# Side-chain swaps in an antibody against an ACB domain-containing protein

The target is an ACB domain-containing protein from Dermanyssoidea: MSDFEKVRELDTPVRETETHSDRPVQTKCAAEVKDLKTRPSDDELLQLYGLYKQATVGDVTSEAPGILDLKGKAKYNSWTSRKGLSQDAAKKEYCELVKQLKDKYN

Starting antibody Fv (H: heavy, L: light, numbered sequentially; target residues carry no prefix): VH: EVHLVESGGGLVQPGRSLRLSCAASGFTFSDSYMHWVRQAPGKGLEWVSDINSDSSLIGYADSVKGRFTVSRDNAKNSLYLQMNSLRGEDTAIYYCAKDHSSTSLKHRYALDVWGQGTTVTVSS VL: DIQMTQSPILLSASVGDRVTITCRASQSAPSYLNWYQQRTNGSPRLLIYAEKYLQSGVPSRFSGSGSGTDFTLTINSLQPDDEADYYCQQSDLLPDMTFGAGTRLEIK

Folding the sequences together gives this model.
Amino acid sequence: MSDFEKVRELDTPVRETETHSDRPVQTKCAAEVKDLKTRPSDDELLQLYGLYKQATVGDVTSEAPGILDLKGKAKYNSWTSRKGLSQDAAKKEYCELVKQLKDKYN
Amino acid sequence: EVHLVESGGGLVQPGRSLRLSCAASGFTFSDSYMHWVRQAPGKGLEWVSDINSDSSLIGYADSVKGRFTVSRDNAKNSLYLQMNSLRGEDTAIYYCAKDHSSTSLKHRYALDVWGQGTTVTVSS
Amino acid sequence: DIQMTQSPILLSASVGDRVTITCRASQSAPSYLNWYQQRTNGSPRLLIYAEKYLQSGVPSRFSGSGSGTDFTLTINSLQPDDEADYYCQQSDLLPDMTFGAGTRLEIK
Repeated sequence: MSDFEKVRELDTPVRETETHSDRPVQTKCAAEVKDLKTRPSDDELLQLYGLYKQATVGDVTSEAPGILDLKGKAKYNSWTSRKGLSQDAAKKEYCELVKQLKDKYN
Repeated sequence: EVHLVESGGGLVQPGRSLRLSCAASGFTFSDSYMHWVRQAPGKGLEWVSDINSDSSLIGYADSVKGRFTVSRDNAKNSLYLQMNSLRGEDTAIYYCAKDHSSTSLKHRYALDVWGQGTTVTVSS
Repeated sequence: DIQMTQSPILLSASVGDRVTITCRASQSAPSYLNWYQQRTNGSPRLLIYAEKYLQSGVPSRFSGSGSGTDFTLTINSLQPDDEADYYCQQSDLLPDMTFGAGTRLEIK
């Protein structure tokens, strides 16, 4: 399952004009996902993806991918299922999921 | 010994179709994620498509979406790429590549075995 | 999407030299970075996975380092067979897979 963000992200140059501490928090739990000893299932990785996008970007604004783009649809569905969750709440849920995965796989 | 052998490349006119095949041996193909990566003449590597072990997750580069379809036949240890509506910019060597078989997350999307490639030339 | 910028584009060095190739990601994400070698007329070959781990069968003169957005491939004691193109590749948990544009290493 490689790449992601085929969700219509980005030919548009959407950017904040100035910023500084805008940098997504390198939360301890985001870094800790890389420490997992066993590869999580695709479903678990999709859950991490949806929460990560909701935490770092907020609500999805792009259109759904085409029906033959199965990975794109799975990613889009995971992110969309968290629509309306605040970025701070999504960060907390992401960290909770990483903790659960560490308990399961570490 | 682990091997991947691509075939099906050739010279075709724009708008036509080709189907590439990749024959796998020496590993449990049905457990492996598989990839297509291409390389235009004189250029770098470009990821094209991937497919997980049971075909439930399939991804495509934006440049090929809607025109290319990846598939696999686990009974035949074979990976396929159907390429429709070919364009000049699709001219490249197409490589079949295997995702690492390790259960370690660190190996995810590390492409540890590559075929020799098959050349596709799209020219009037 | 994360953009991968490799430098230098072209590197010329002598047998026995220590050389360094760098790869920079446009932003940090939970991802791994891999390195590949491609000799003339050859297929790519995995050298380093997850920033620093040596793939089986790769000589120990190859090493990798880095984290966040800045990553380095180092070749100690350059050998004639190291003349090749080198590519970095980002491997996110569920990302677009992205290759750098490549670095050509020529042996003088």

All structures and binding effects here are computed predictions, not measurements.

## 1. H:R108Q

Problem: Would you expect H:R108Q to destabilise the complex?

Solution: Yes, it is predicted to do so severely. In CDR-H3, H:R108 forms a salt bridge with D42 and lies against R39 despite their like charges. Glutamine is shorter and neutral, which may explain why no reliable binding arrangement emerges.

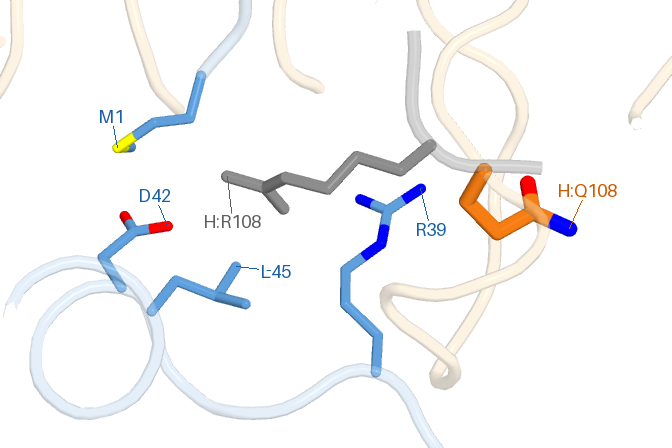
H:R108Q overlaid on the earlier pose near R39 and D42, with the old side chain gray, the new orange and target residues blue. Here and below, any dashes link polar atoms that lie close in one sampled model; the text follows the consensus of the predictions, so the two can differ.

## 2. H:D50Q

Problem: Does H:D50Q leave binding unchanged?

Solution: No, predicted binding drops sharply. H:D50, in CDR-H2, pairs with K71 on a target helix. Glutamine lacks the charge for that salt bridge, and the candidate's placement becomes uncertain.

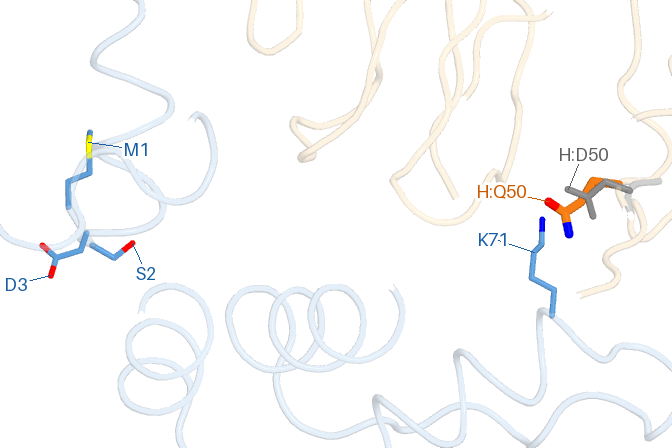
H:D50Q with target K71.

## 3. H:D50E

Problem: State whether H:D50E is favourable or unfavourable for binding.

Solution: Unfavourable, by prediction. Glutamate keeps the charge, yet the antibody docks differently, trading the K71 salt bridge for a glancing contact with K75. Length seems to matter too.

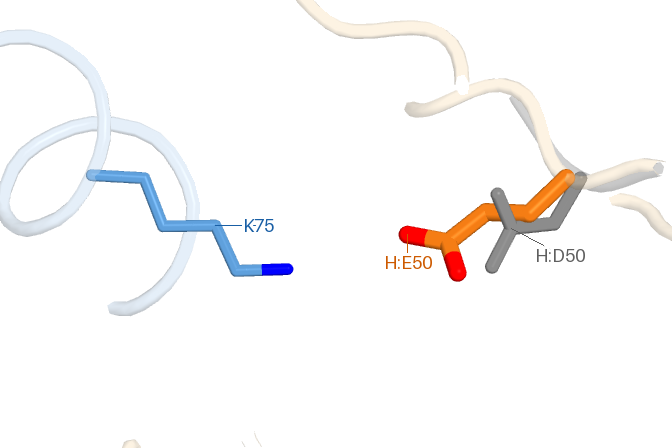
H:D50E near K75, with the old binder overlaid on the new pose.

## 4. H:D50F

Problem: Does H:D50F make the antibody a less effective binder?

Solution: Yes, it is modelled as less effective. The ring rests against K71, but the pose shifts and L:L93 loses V33. Packing apparently cannot replace the charge pair.

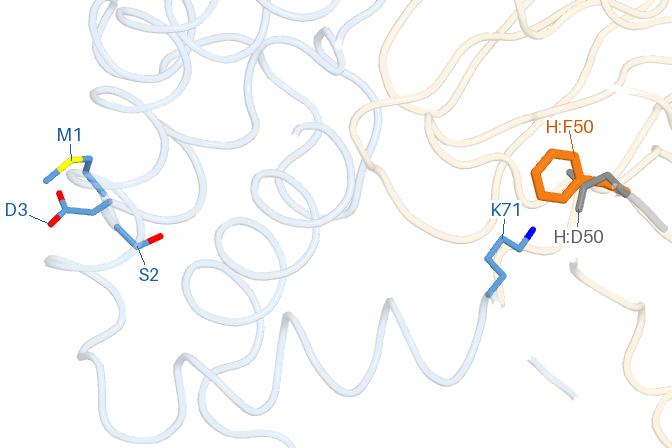
H:D50F with target K71.

## 5. H:Y33S

Problem: Does H:Y33S make the association less stable?

Solution: No, predicted stability is about the same. In CDR-H1, H:Y33 touches and hydrogen-bonds to D42, whereas serine makes no lasting contact. The pose shifts, adding packing of H:K65 against D69 and L:P95 against K71, which may compensate. The swap is not kept.

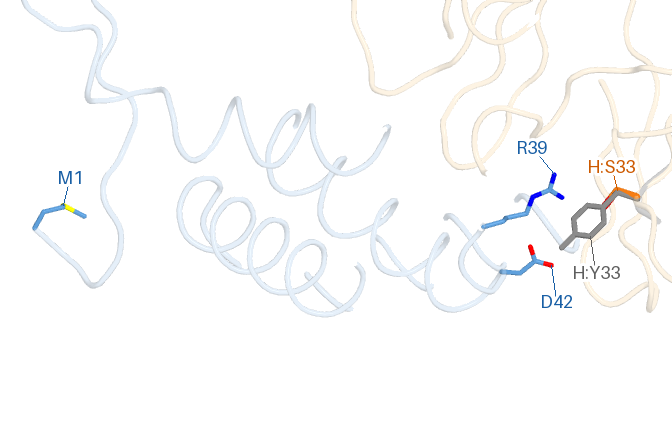
H:Y33S with R39 and D42.

## 6. H:G59F

Problem: In your opinion, does H:G59F push affinity up or down?

Solution: Far down, in the prediction. This CDR-H2 glycine grazes D69 and K71, and no dependable pose is found with phenylalanine. The ring may crowd neighbouring H:I58, whose backbone bonds to L70 and K71.

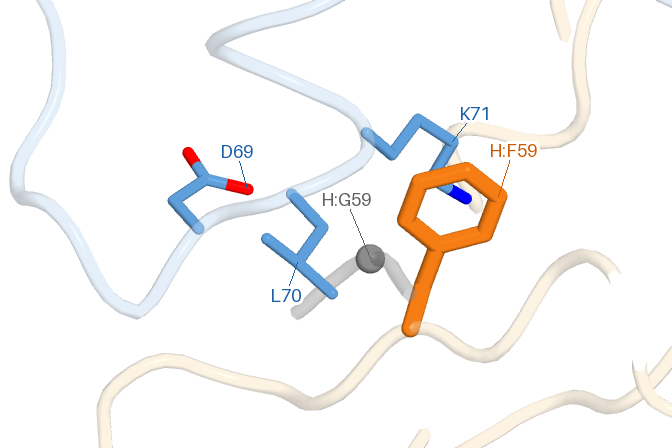
H:G59F with D69, L70 and K71.

## 7. H:S102T

Problem: Would you expect H:S102T to destabilise the complex?

Solution: Yes, strong destabilisation is predicted. H:S102 only brushes R39, yet threonine leaves the docking unresolved. So light a contact does not explain the loss; the branched side chain might distort CDR-H3.

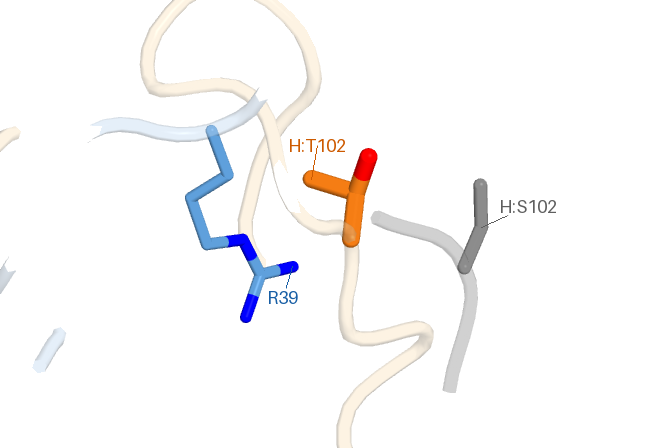
H:S102T overlaid on the earlier pose near R39.

## 8. H:Y109L

Problem: Does H:Y109L leave binding unchanged?

Solution: No, computed binding falls steeply. H:Y109 has no consistent target contact in the starting design, but the leucine candidate finds no convincing pose. The contacts offer no explanation, though tyrosine may support CDR-H3.

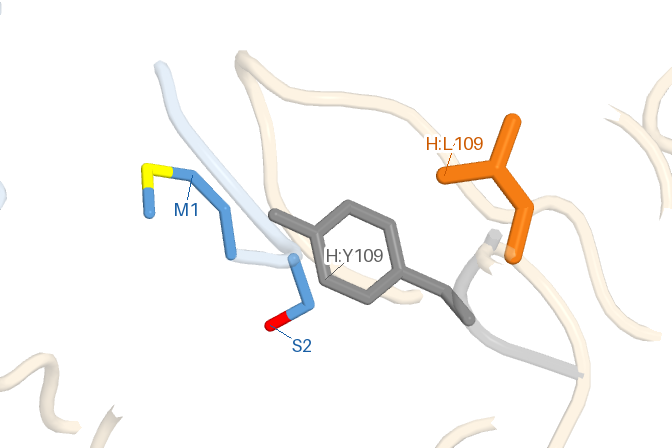
H:Y109L overlaid on the earlier pose near M1 and S2.

## 9. H:S104D

Problem: Is H:S104D favourable or unfavourable for binding?

Solution: It is predicted to be very unfavourable. In CDR-H3, H:S104 skims K37 in a target loop. An acid might seem to suit that lysine, but the candidate cannot be placed reliably. Perhaps the charge disturbs the neighbouring backbone bond between H:T103 and R39.

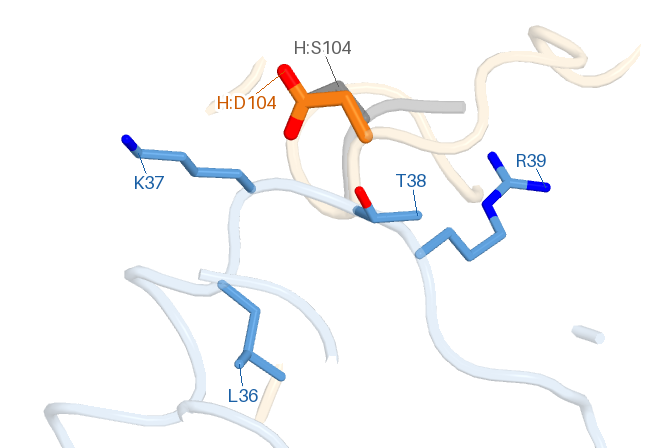
H:S104D overlaid on the earlier pose beside target residues L36 to R39.

## 10. L:Y32E

Problem: Does L:Y32E make the antibody a less effective binder?

Solution: Yes, according to the prediction. In CDR-L1, L:Y32 lies against K34 and hydrogen-bonds to its backbone. Glutamate holds no contact, and the antibody sits differently. A ring probably suits the lysine's hydrocarbon stem better than an acid does.

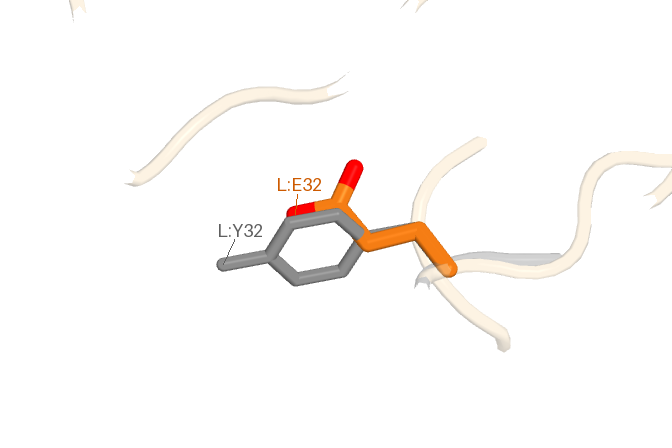
L:Y32E with the old binder overlaid on the new pose and no target residue close enough to draw.

## 11. H:D50S

Problem: Does H:D50S make the association less stable?

Solution: Yes, it is computed to be far less stable. Serine cannot form the K71 salt bridge, and no clear pose remains. Every replacement tried here loses ground, suggesting that both aspartate's charge and its reach matter.

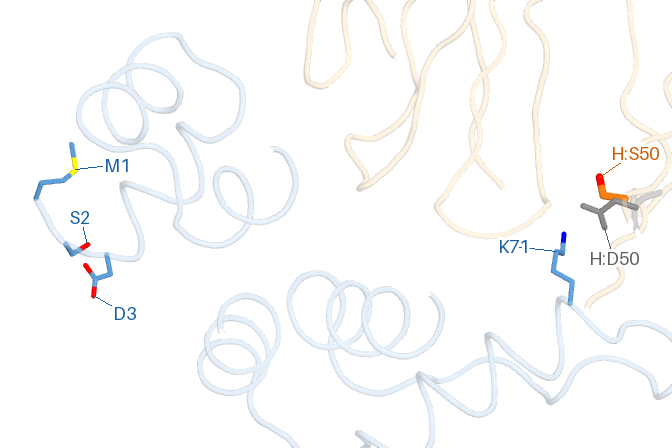
H:D50S with target K71.

## 12. L:Y32F

Problem: Would you say L:Y32F pushes affinity up or down?

Solution: Up, the prediction says. Phenylalanine keeps the packing against K34 and gives up the hydrogen bond. The pose shifts, and H:K106 bonds to the K34 backbone instead. The ring thus appears useful and the hydroxyl dispensable. This candidate becomes the best design so far.

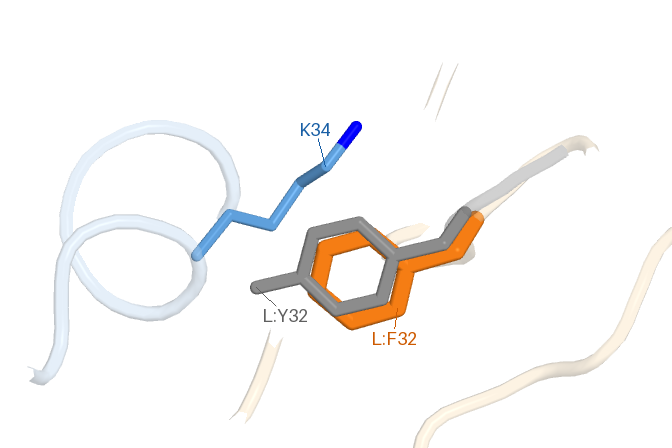
L:Y32F with target K34.

## 13. L:L93F

Problem: Would you expect L:L93F to destabilise the complex?

Solution: Yes, the complex is likely destabilised. In CDR-L3, leucine rests on V33, while phenylalanine also reaches target residues L48, Y49 and Y94. The added contacts do not explain the decline, though the ring may fit this hydrophobic patch too tightly.

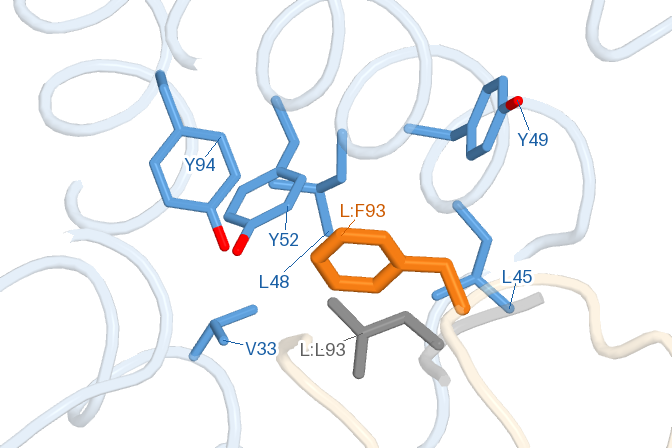
L:L93F with target V33, L48, Y49 and Y94.

## 14. H:Y33W

Problem: Does H:Y33W leave binding unchanged?

Solution: No, predicted binding goes up. In the best design so far, tyrosine hydrogen-bonds to R39 and D42 and leans on R39. Tryptophan keeps a bond to D42 and packs against K71, as H:L57 now does, although H:K106 loses its K34 bond. Serine was tolerated in the starting design, so the broad ring probably offers an optional gain by covering K71. The swap joins L:Y32F.

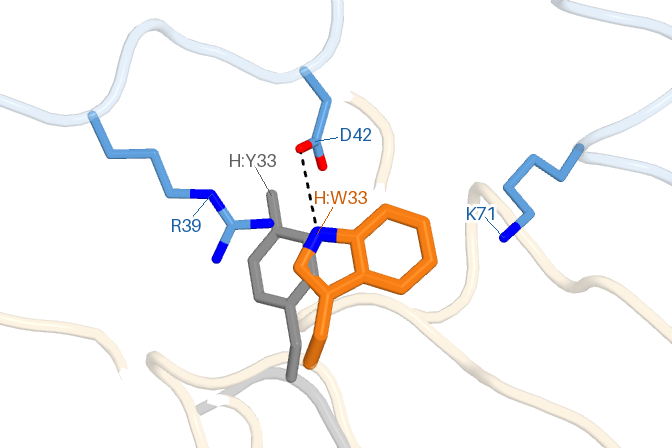
H:Y33W with R39, D42 and K71, the old binder overlaid on the new pose.

## 15. H:Y109F

Problem: State whether H:Y109F is favourable or unfavourable for binding.

Solution: Strongly unfavourable, as modelled. H:Y109 now lies against R39, whereas phenylalanine meets K71 in a different docking arrangement. Leucine also fares badly here, so the hydroxyl that both lack may be important.

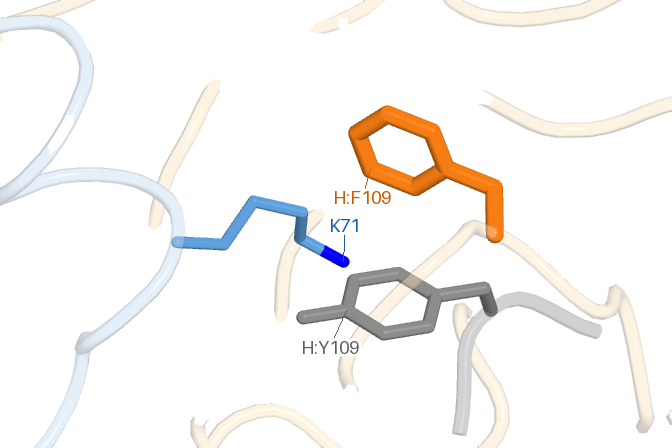
H:Y109F near K71, with the old binder overlaid on the new pose.

## 16. L:P95F

Problem: Does L:P95F make the antibody a less effective binder?

Solution: No, it is predicted to be about equally effective. This CDR-L3 position keeps its backbone hydrogen bond to K71 and adds packing against target L45, L46, K71 and K75. H:D99, H:H100 and H:S102 gain polar contacts with R39, but H:Y109 loses R39, and L:L93 and L:L94 lose L45. The changes seem to cancel, and proline stays.

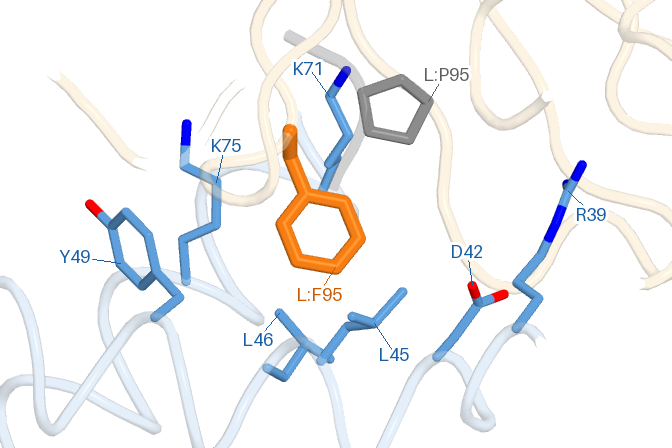
L:P95F with target L45, L46, K71 and K75.

## 17. H:H107E

Problem: Does H:H107E make the association less stable?

Solution: No, it is predicted to become more stable. Neither side chain holds on to the target, but neighbouring H:K106 regains its bond to the K34 backbone. The benefit is probably indirect, through the shape or charge of CDR-H3. The swap is carried forward with L:Y32F and H:Y33W.

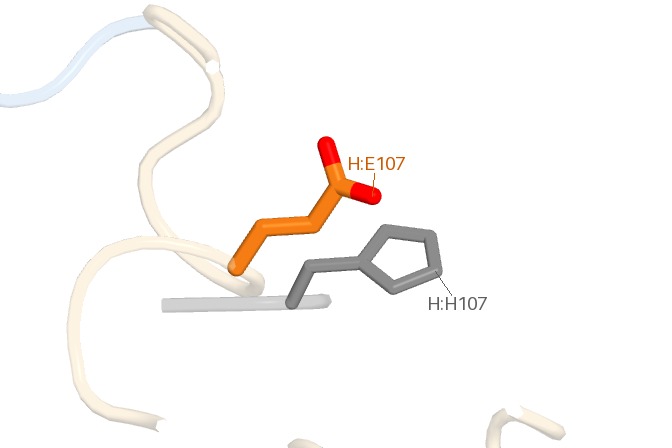
H:H107E, with no target residue close enough to draw.

## 18. L:E51R

Problem: In your view, does L:E51R push affinity up or down?

Solution: Predicted affinity goes far down. In CDR-L2, L:E51 forms a salt bridge with K34. Arginine makes no lasting contact and probably repels the lysine. The pose shifts, H:L105 loses target L36 and K37, and H:K106 loses K34. Glutamate stays.

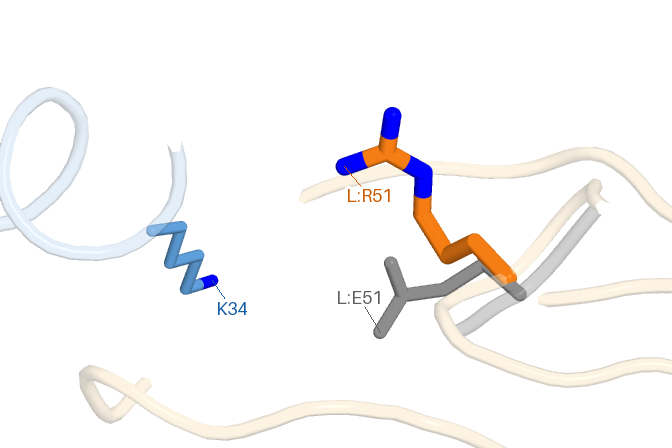
L:E51R with target K34.

## What this target wants from a binder

The best design overall combines L:Y32F, H:Y33W and H:H107E, and is predicted to bind far better than the start: VH: EVHLVESGGGLVQPGRSLRLSCAASGFTFSDSWMHWVRQAPGKGLEWVSDINSDSSLIGYADSVKGRFTVSRDNAKNSLYLQMNSLRGEDTAIYYCAKDHSSTSLKERYALDVWGQGTTVTVSS VL: DIQMTQSPILLSASVGDRVTITCRASQSAPSFLNWYQQRTNGSPRLLIYAEKYLQSGVPSRFSGSGSGTDFTLTINSLQPDDEADYYCQQSDLLPDMTFGAGTRLEIK

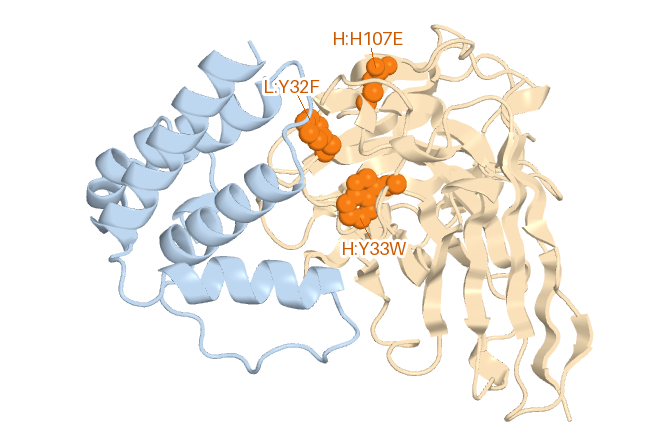
The final complex, with the target pale blue, the binder pale orange and changed side chains as orange spheres.

The predictions favour pairing the target's K34 and K71 with both an acid and an aromatic ring. K34 takes glutamate at L:51 and phenylalanine at L:32. K71 takes aspartate at H:50 and tryptophan at H:33, although that ring's bond to D42 is absent from the final model.

Around R39, they favour arginine at H:108, tyrosine at H:109 and serines at H:102 and H:104, with glutamate at H:107 apparently helping indirectly. The hydrophobic patch around V33, L45 and Y49 is met by leucines at L:93 and L:94, the latter untested by swaps.

They disfavour extra bulk at H:59 and L:93, lengthening or neutralising H:D50, reversing the charge of L:E51, and adding acids at H:104 or L:32 merely because a lysine is nearby.